Engineer: The target is an N-acetyltransferase from Nitrososphaerota.

Target sequence: MMPKAFPKLFGTLVNLREILINDAQDITLLLMNYNVSKHLWEIPNPYSIDDALEFIKCASRDFNTLKALHFAIESKIIPRSRNNLKFVGTISVKNIDLVNKKADLGYWIGEQYWGRGIATECLKLIIDYAFSAELGLKRLCAYVFPENKASIRVLEKNGMNKIGEVNEYHKLSGRDRTSFIYVTKRHSDNA

Starting minibinder: MTEIERRARALAERVISDYRERRRRDPNASFSDVVFHFRFDQSGGAGSEELFQLFLDLILDALD

Analyst: All structures and binding effects here are computed estimates, untested by experiment.

Engineer: Is the mutant with F36I and D57S favourable for binding?

Analyst: No, it is predicted to be very unfavourable. In the parent sequence, loop residue Phe36 rests on target Ile163, Gly164 and Ile181, while Asp57 in the second helix forms a salt bridge with target Lys102. The mutant has no reliable pose. Losing the ring, the charge or both could be responsible.

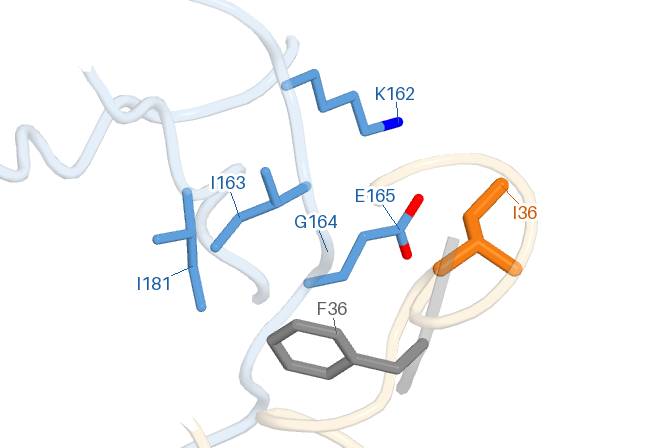
F36I, overlaid on the parent pose near target Ile163, Gly164 and Ile181, with the old side chain gray, the new one orange and target residues blue. Here and below, any dashes link polar atoms that lie close in one sampled model; the text follows the consensus of the predictions, so the two can differ.

Engineer: Would V35Y, H37N, F38Q and D61Q make the binder hold more firmly?

Analyst: No, far less firmly in the prediction. The binder's Val35 touches target Gly164, and Asp61 pairs with target Arg139. On the binder's strand, His37 hydrogen-bonds to target Glu165, while Phe38 covers target Val166 and bonds backbone to backbone with Glu165 and Asn167. The mutant finds no convincing placement, and no single change can be blamed.

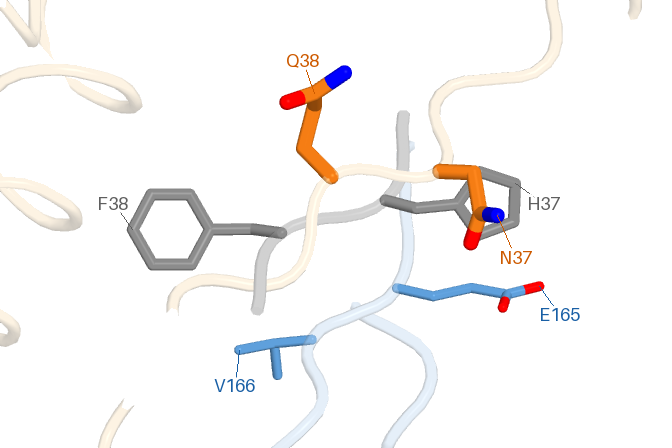
F38Q and H37N, overlaid on the parent pose beside target Glu165 and Val166.

Engineer: With F31L and L56F, is binding tightened or loosened?

Analyst: Greatly loosened, by the look of the models. Loop residue Phe31 lies against target Ile163, and helical Leu56 only grazes target Cys141, Tyr143 and Ile163. A ring at 56 might crowd that space, but the mutant's pose is too uncertain to tell.

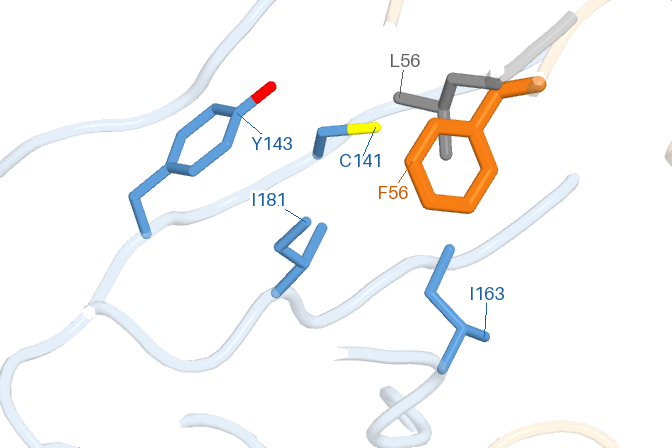
L56F, overlaid on the parent pose near target Cys141, Tyr143, Ile163 and Ile181.

Engineer: Are F40I and L60I favourable changes?

Analyst: Yes, they are predicted to be very favourable, and this mutant becomes the parent sequence. Ile40 keeps the old ring's contacts with target Val166, Asn167 and Glu168. On the helix, Ile60 still meets target Arg139 and Val183, but adds Ile163 and Lys185, with a backbone hydrogen bond to that lysine. Its branched shape may fit better, though the changes aren't separated. The gain comes despite lost packing by the binder's Phe38 and Arg39.

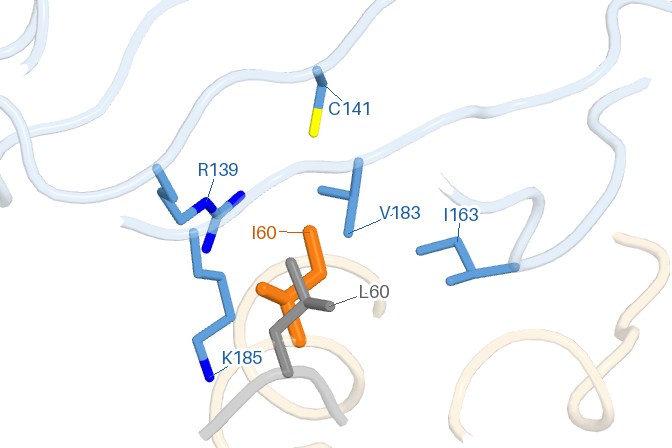
L60I among target Arg139, Ile163, Val183 and Lys185.

Engineer: Would F31M, V35A, F38Y and R39Y give a firmer hold?

Analyst: No, a much weaker one is predicted. The binder's Phe31 now covers target Asn161, Ile163 and Val183, while Val35 hardly makes contact. Phe38 pairs with the target strand, and Arg39 bonds to target Asn167 and Asp176. Tyrosine cannot replace arginine's salt bridge to that aspartate, but without a dependable pose the cause stays open.

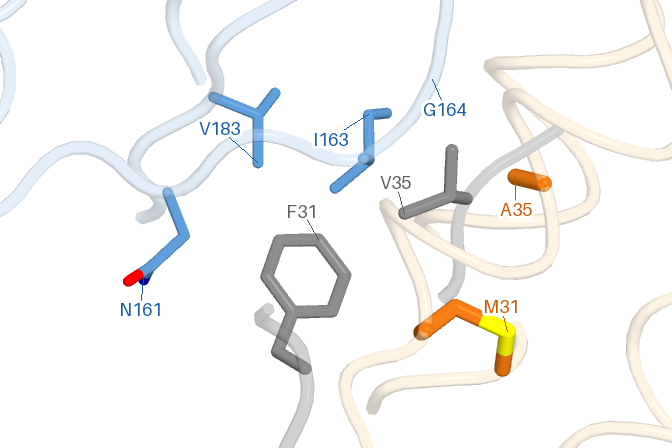
F31M and V35A, overlaid on the parent pose near target Asn161, Ile163, Gly164 and Val183.

Engineer: Do S32N, F38I, R39D and D61S tighten or loosen binding?

Analyst: They are expected to loosen it greatly, and no trustworthy pose emerges. The binder's Ser32 and Asp61 only brush the target, so suspicion falls on the strand. Position 38 loses its ring, and R39D puts a negative charge where arginine paired with target Asp176, which could repel it.

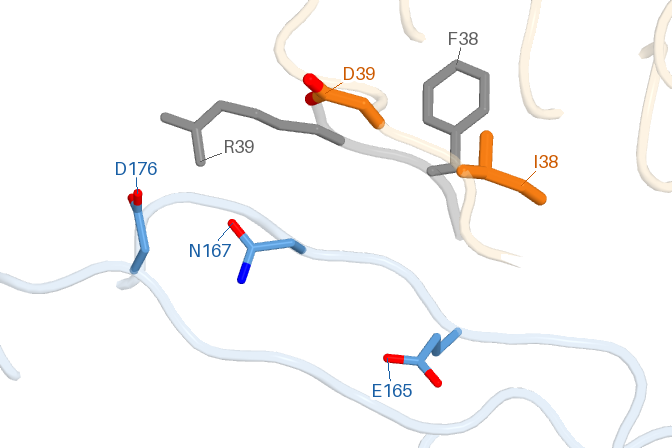
F38I and R39D near target Glu165, Asn167 and Asp176.

Engineer: Is the combination of F36T and H37Y favourable?

Analyst: No, the prediction is strongly unfavourable. Thr36 keeps the backbone pairing with target Glu165 and hydrogen-bonds to the backbone of Ile163, but loses the ring's packing on Ile163, Gly164 and Ile181. Tyr37 leaves target Glu165 to lean on Asn167. A hydrogen bond may be poor compensation for uncovering a nonpolar patch.

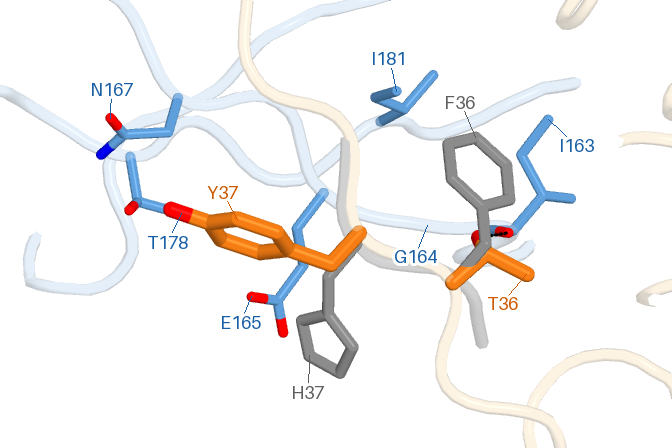
F36T and H37Y beside target Ile163, Gly164, Glu165, Asn167 and Ile181.

Engineer: Would the binder hold more firmly with F52E, L56F, D57G and L63V?

Analyst: No, far less firmly by the models, which cannot settle on a pose. The binder's Phe52 sits on target Tyr143, Val166 and Ile181, with Leu56 also on Ile181. Asp57 bridges target Lys102 and Arg139, and Leu63's backbone bonds to target Lys185. Glutamate would bring charge into a greasy patch, while glycine removes salt bridges and can destabilise a helix.

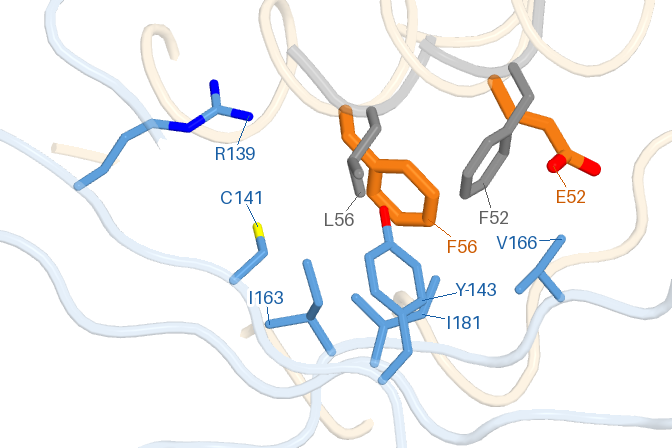
F52E and L56F, overlaid on the parent pose near target Tyr143, Val166 and Ile181.

Engineer: With F31M and E49K, is binding tightened or loosened?

Analyst: Tightened, according to the prediction, and both changes enter the parent sequence. Helical Glu49 sat near the like charge of target Glu168, whereas Lys49 forms a salt bridge with it. Met31 keeps only target Ile163 of the ring's partners, and the binder's Val35 regains target Gly164. Turning repulsion into attraction is the likelier explanation, though it isn't isolated.

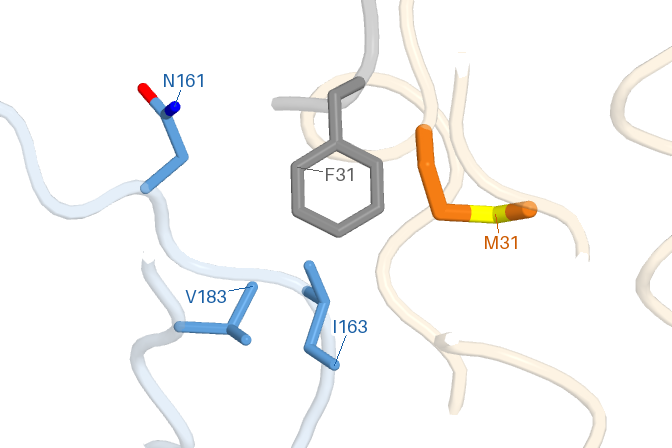
F31M near target Asn161, Ile163 and Val183.

Engineer: Are I40S and D61W favourable?

Analyst: No, they are computed to be highly unfavourable. Ser40 keeps the backbone pairing with target Asn167 and hydrogen-bonds to Glu168, but no longer covers Val166. Trp61 finds no lasting contact where aspartate made little. The binder's Lys49 salt bridge and Leu63 backbone bond also disappear. New contacts from its Phe38 and Asp64 apparently don't make up the loss.

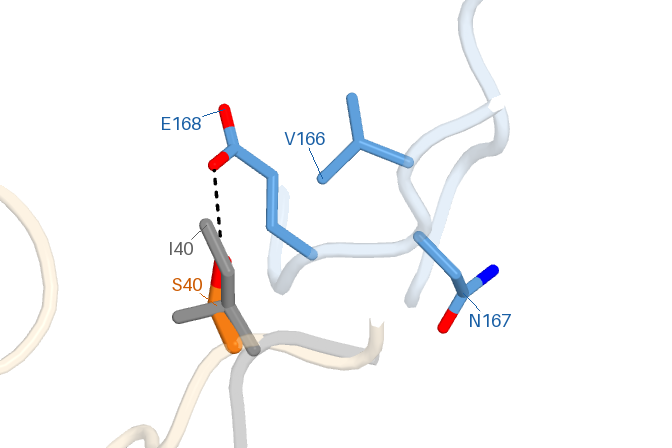
I40S beside target Val166, Asn167 and Glu168.

Engineer: Would M31E and R39K make the hold firmer?

Analyst: No, it is modelled as far less firm. Met31 rested on target Ile163, but Glu31 makes no stable contact, plausibly because charge suits that nonpolar surface poorly. Lys39 lies against target Asn167, which arginine only skimmed in this parent. Meanwhile the binder's Val35 and Phe36 leave target Gly164, and Phe36 loses its backbone pairing with Glu165.

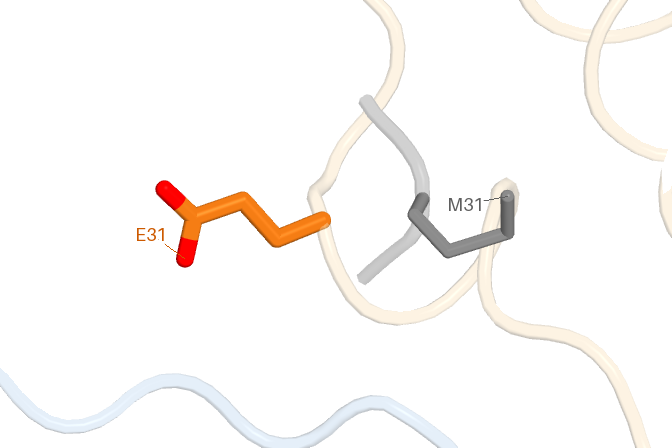
M31E, with the old binder overlaid on the new pose and no target residue close enough to draw.

Engineer: Do D18R, S32V, F36W and H37V tighten or loosen binding?

Analyst: They are predicted to tighten it, and all are carried forward. Trp36 covers target Ile163, Gly164 and Ile181 as phenylalanine did, and hydrogen-bonds to Ile163's backbone, presumably through its ring NH. Val32 settles against target Lys162, which serine hardly reached. Val37 stays on target Glu165 without histidine's hydrogen bond, and valine generally suits strands. Position 18, in the first helix, stays clear of the target. The credit can't be divided.

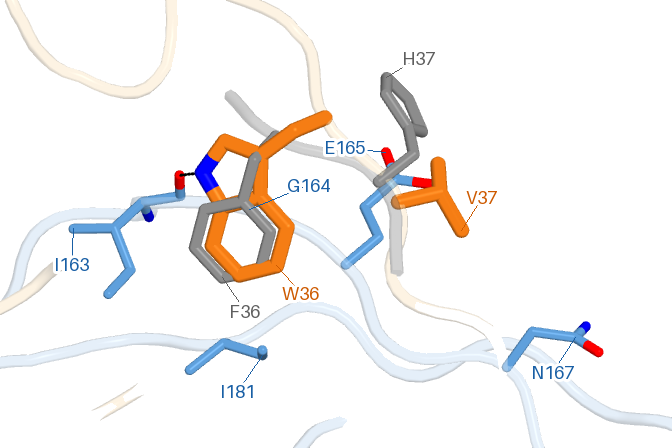
F36W and H37V beside target Ile163, Gly164, Glu165 and Ile181.

Engineer: Is the mutant with E13D, V32A, V37S and I60V favourable?

Analyst: No, it is expected to be very unfavourable, and its placement is unresolved. The binder's Glu13 has no steady target partner, but the other changes all shrink contacting side chains: Val32 on target Lys162, Val37 on Glu165, and Ile60 among Arg139, Ile163, Val183 and Lys185. Together they may leave too little packing.

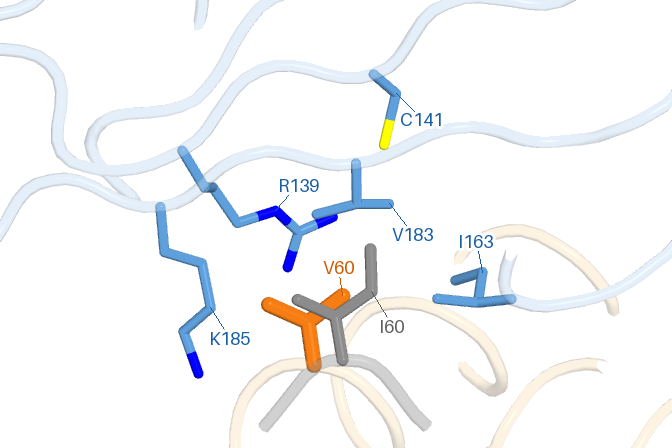
I60V, overlaid on the parent pose among target Arg139, Ile163, Val183 and Lys185.

Engineer: Would E3P, V35G, Q42P and L63M give a firmer hold?

Analyst: Yes, a firmer one is predicted, and this becomes the parent sequence. Near the binder's end, Leu63 only brushed target Ile163 and Lys185. The longer, flexible Met63 lies against Ile163, and its backbone bonds to Lys185, which may explain the gain. Pro42 has less contact with target Tyr169 than glutamine had. Positions 3 and 35 have no steady contacts before or after, so the interface doesn't reveal their contribution.

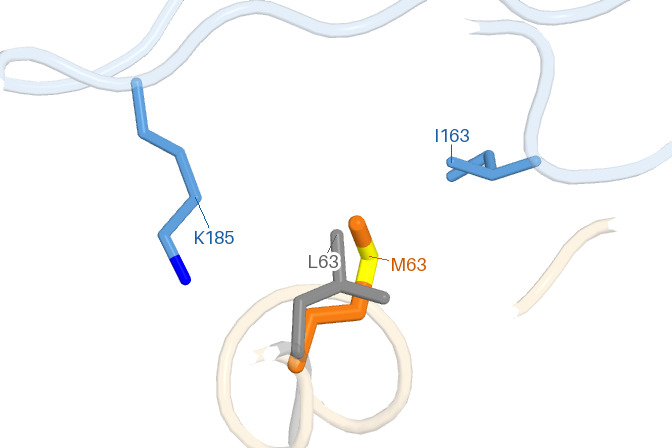
L63M beside target Ile163 and Lys185.

Engineer: With M31F, V37N, F52Y and D57E, is binding tightened or loosened?

Analyst: Loosened, by the look of the models. Phe31 and Asn37 retain target Ile163 and Glu165 respectively. Tyr52 keeps its packing and adds a hydrogen bond to target Tyr143, while Glu57 preserves the salt bridges to target Lys102 and Arg139. These contacts don't explain the decline, though the binder's Trp36 does lose its backbone pairing with Glu165.

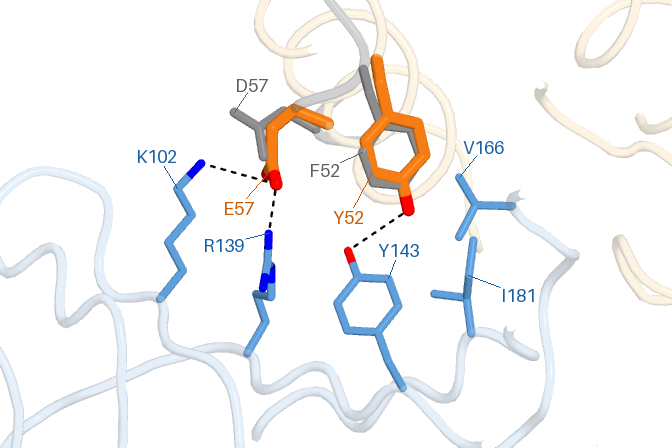
F52Y and D57E near target Lys102, Arg139, Tyr143, Val166 and Ile181.

Engineer: Are M31L, W36N, R39L and F52V favourable?

Analyst: No, the prediction is heavily against them, with no credible pose. In the parent sequence, Met31 touches target Ile163 and Arg39 touches target Asn167. The larger loss is probably the rings of Trp36 and Phe52, which flank target Ile181. Asparagine and valine cover much less surface.

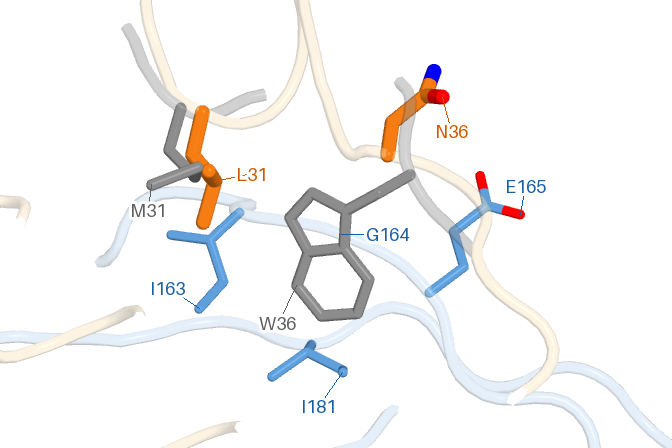
W36N and M31L, overlaid on the parent pose near target Ile163, Gly164, Glu165 and Ile181.

Engineer: Would the binder hold more firmly with R39L, I40V, L56F and I60E?

Analyst: No, far less firmly in the models, and the pose is uncertain. The binder's Arg39 and Ile40 lie along target Val166 to Glu168, and Leu56 touches target Ile181. Glu60 might seem suited to target Arg139 and Lys185, but it would replace isoleucine's nonpolar contact with Ile163 and Val183. L56F again accompanies a large drop, though never alone.

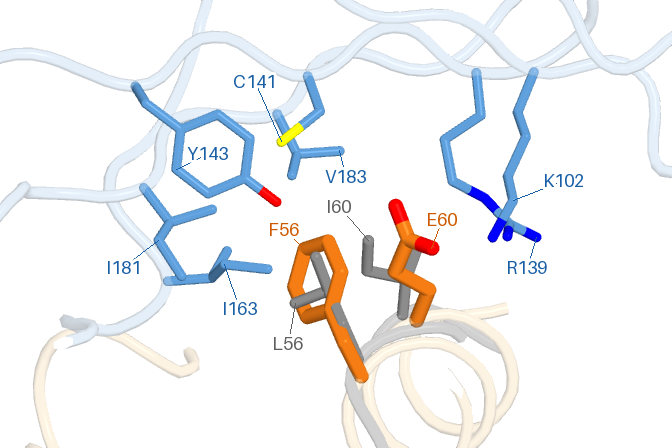
I60E and L56F, overlaid on the parent pose near target Arg139, Ile163, Ile181 and Val183.

Engineer: Which design is best overall?

Analyst: The one carrying E3P, D18R, F31M, S32V, V35G, F36W, H37V, F40I, Q42P, E49K, L60I and L63M. It is predicted to bind far better than the start, with a confidently modelled interface.

Final sequence: MTPIERRARALAERVISRYRERRRRDPNASMVDVGWVFRIDPSGGAGSKELFQLFLDLIIDAMD

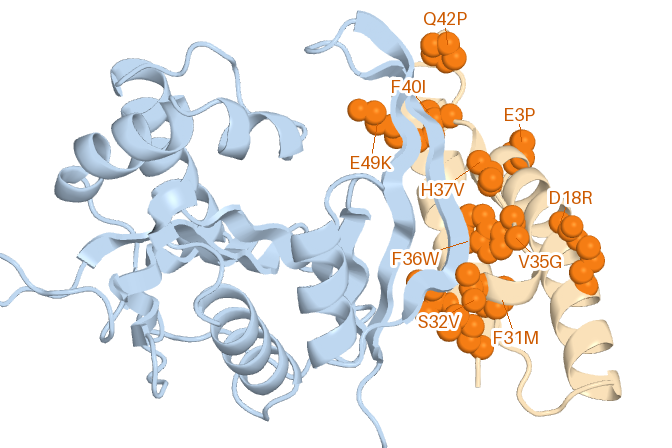
The whole final complex, with the target pale blue, the binder pale orange and side chains that differ from the start as orange spheres.

Engineer: What does this target want from a binder?

Analyst: The predictions favour backbone pairing from binder positions 36, 38 and 40 to target Glu165 and Asn167, with nonpolar cover alongside. Aromatic Trp36 and Phe52, helped by Leu56, cover the patch around target Ile181, and Ile40 covers Val166. Met31, Val32, Ile60 and Met63 gather around target Ile163. Complementary charges complete the interface, with Lys49 facing target Glu168 and Asp57 facing Lys102 and Arg139.

The predictions disfavour mutants with small or polar residues at 36 and 52, serine at 40, glutamate at 31 or 60, phenylalanine at 56, or replacements for Phe38. Extra hydrogen bonds don't rescue mutants that lose packing. Because every change comes with others, these preferences for individual positions remain inferences.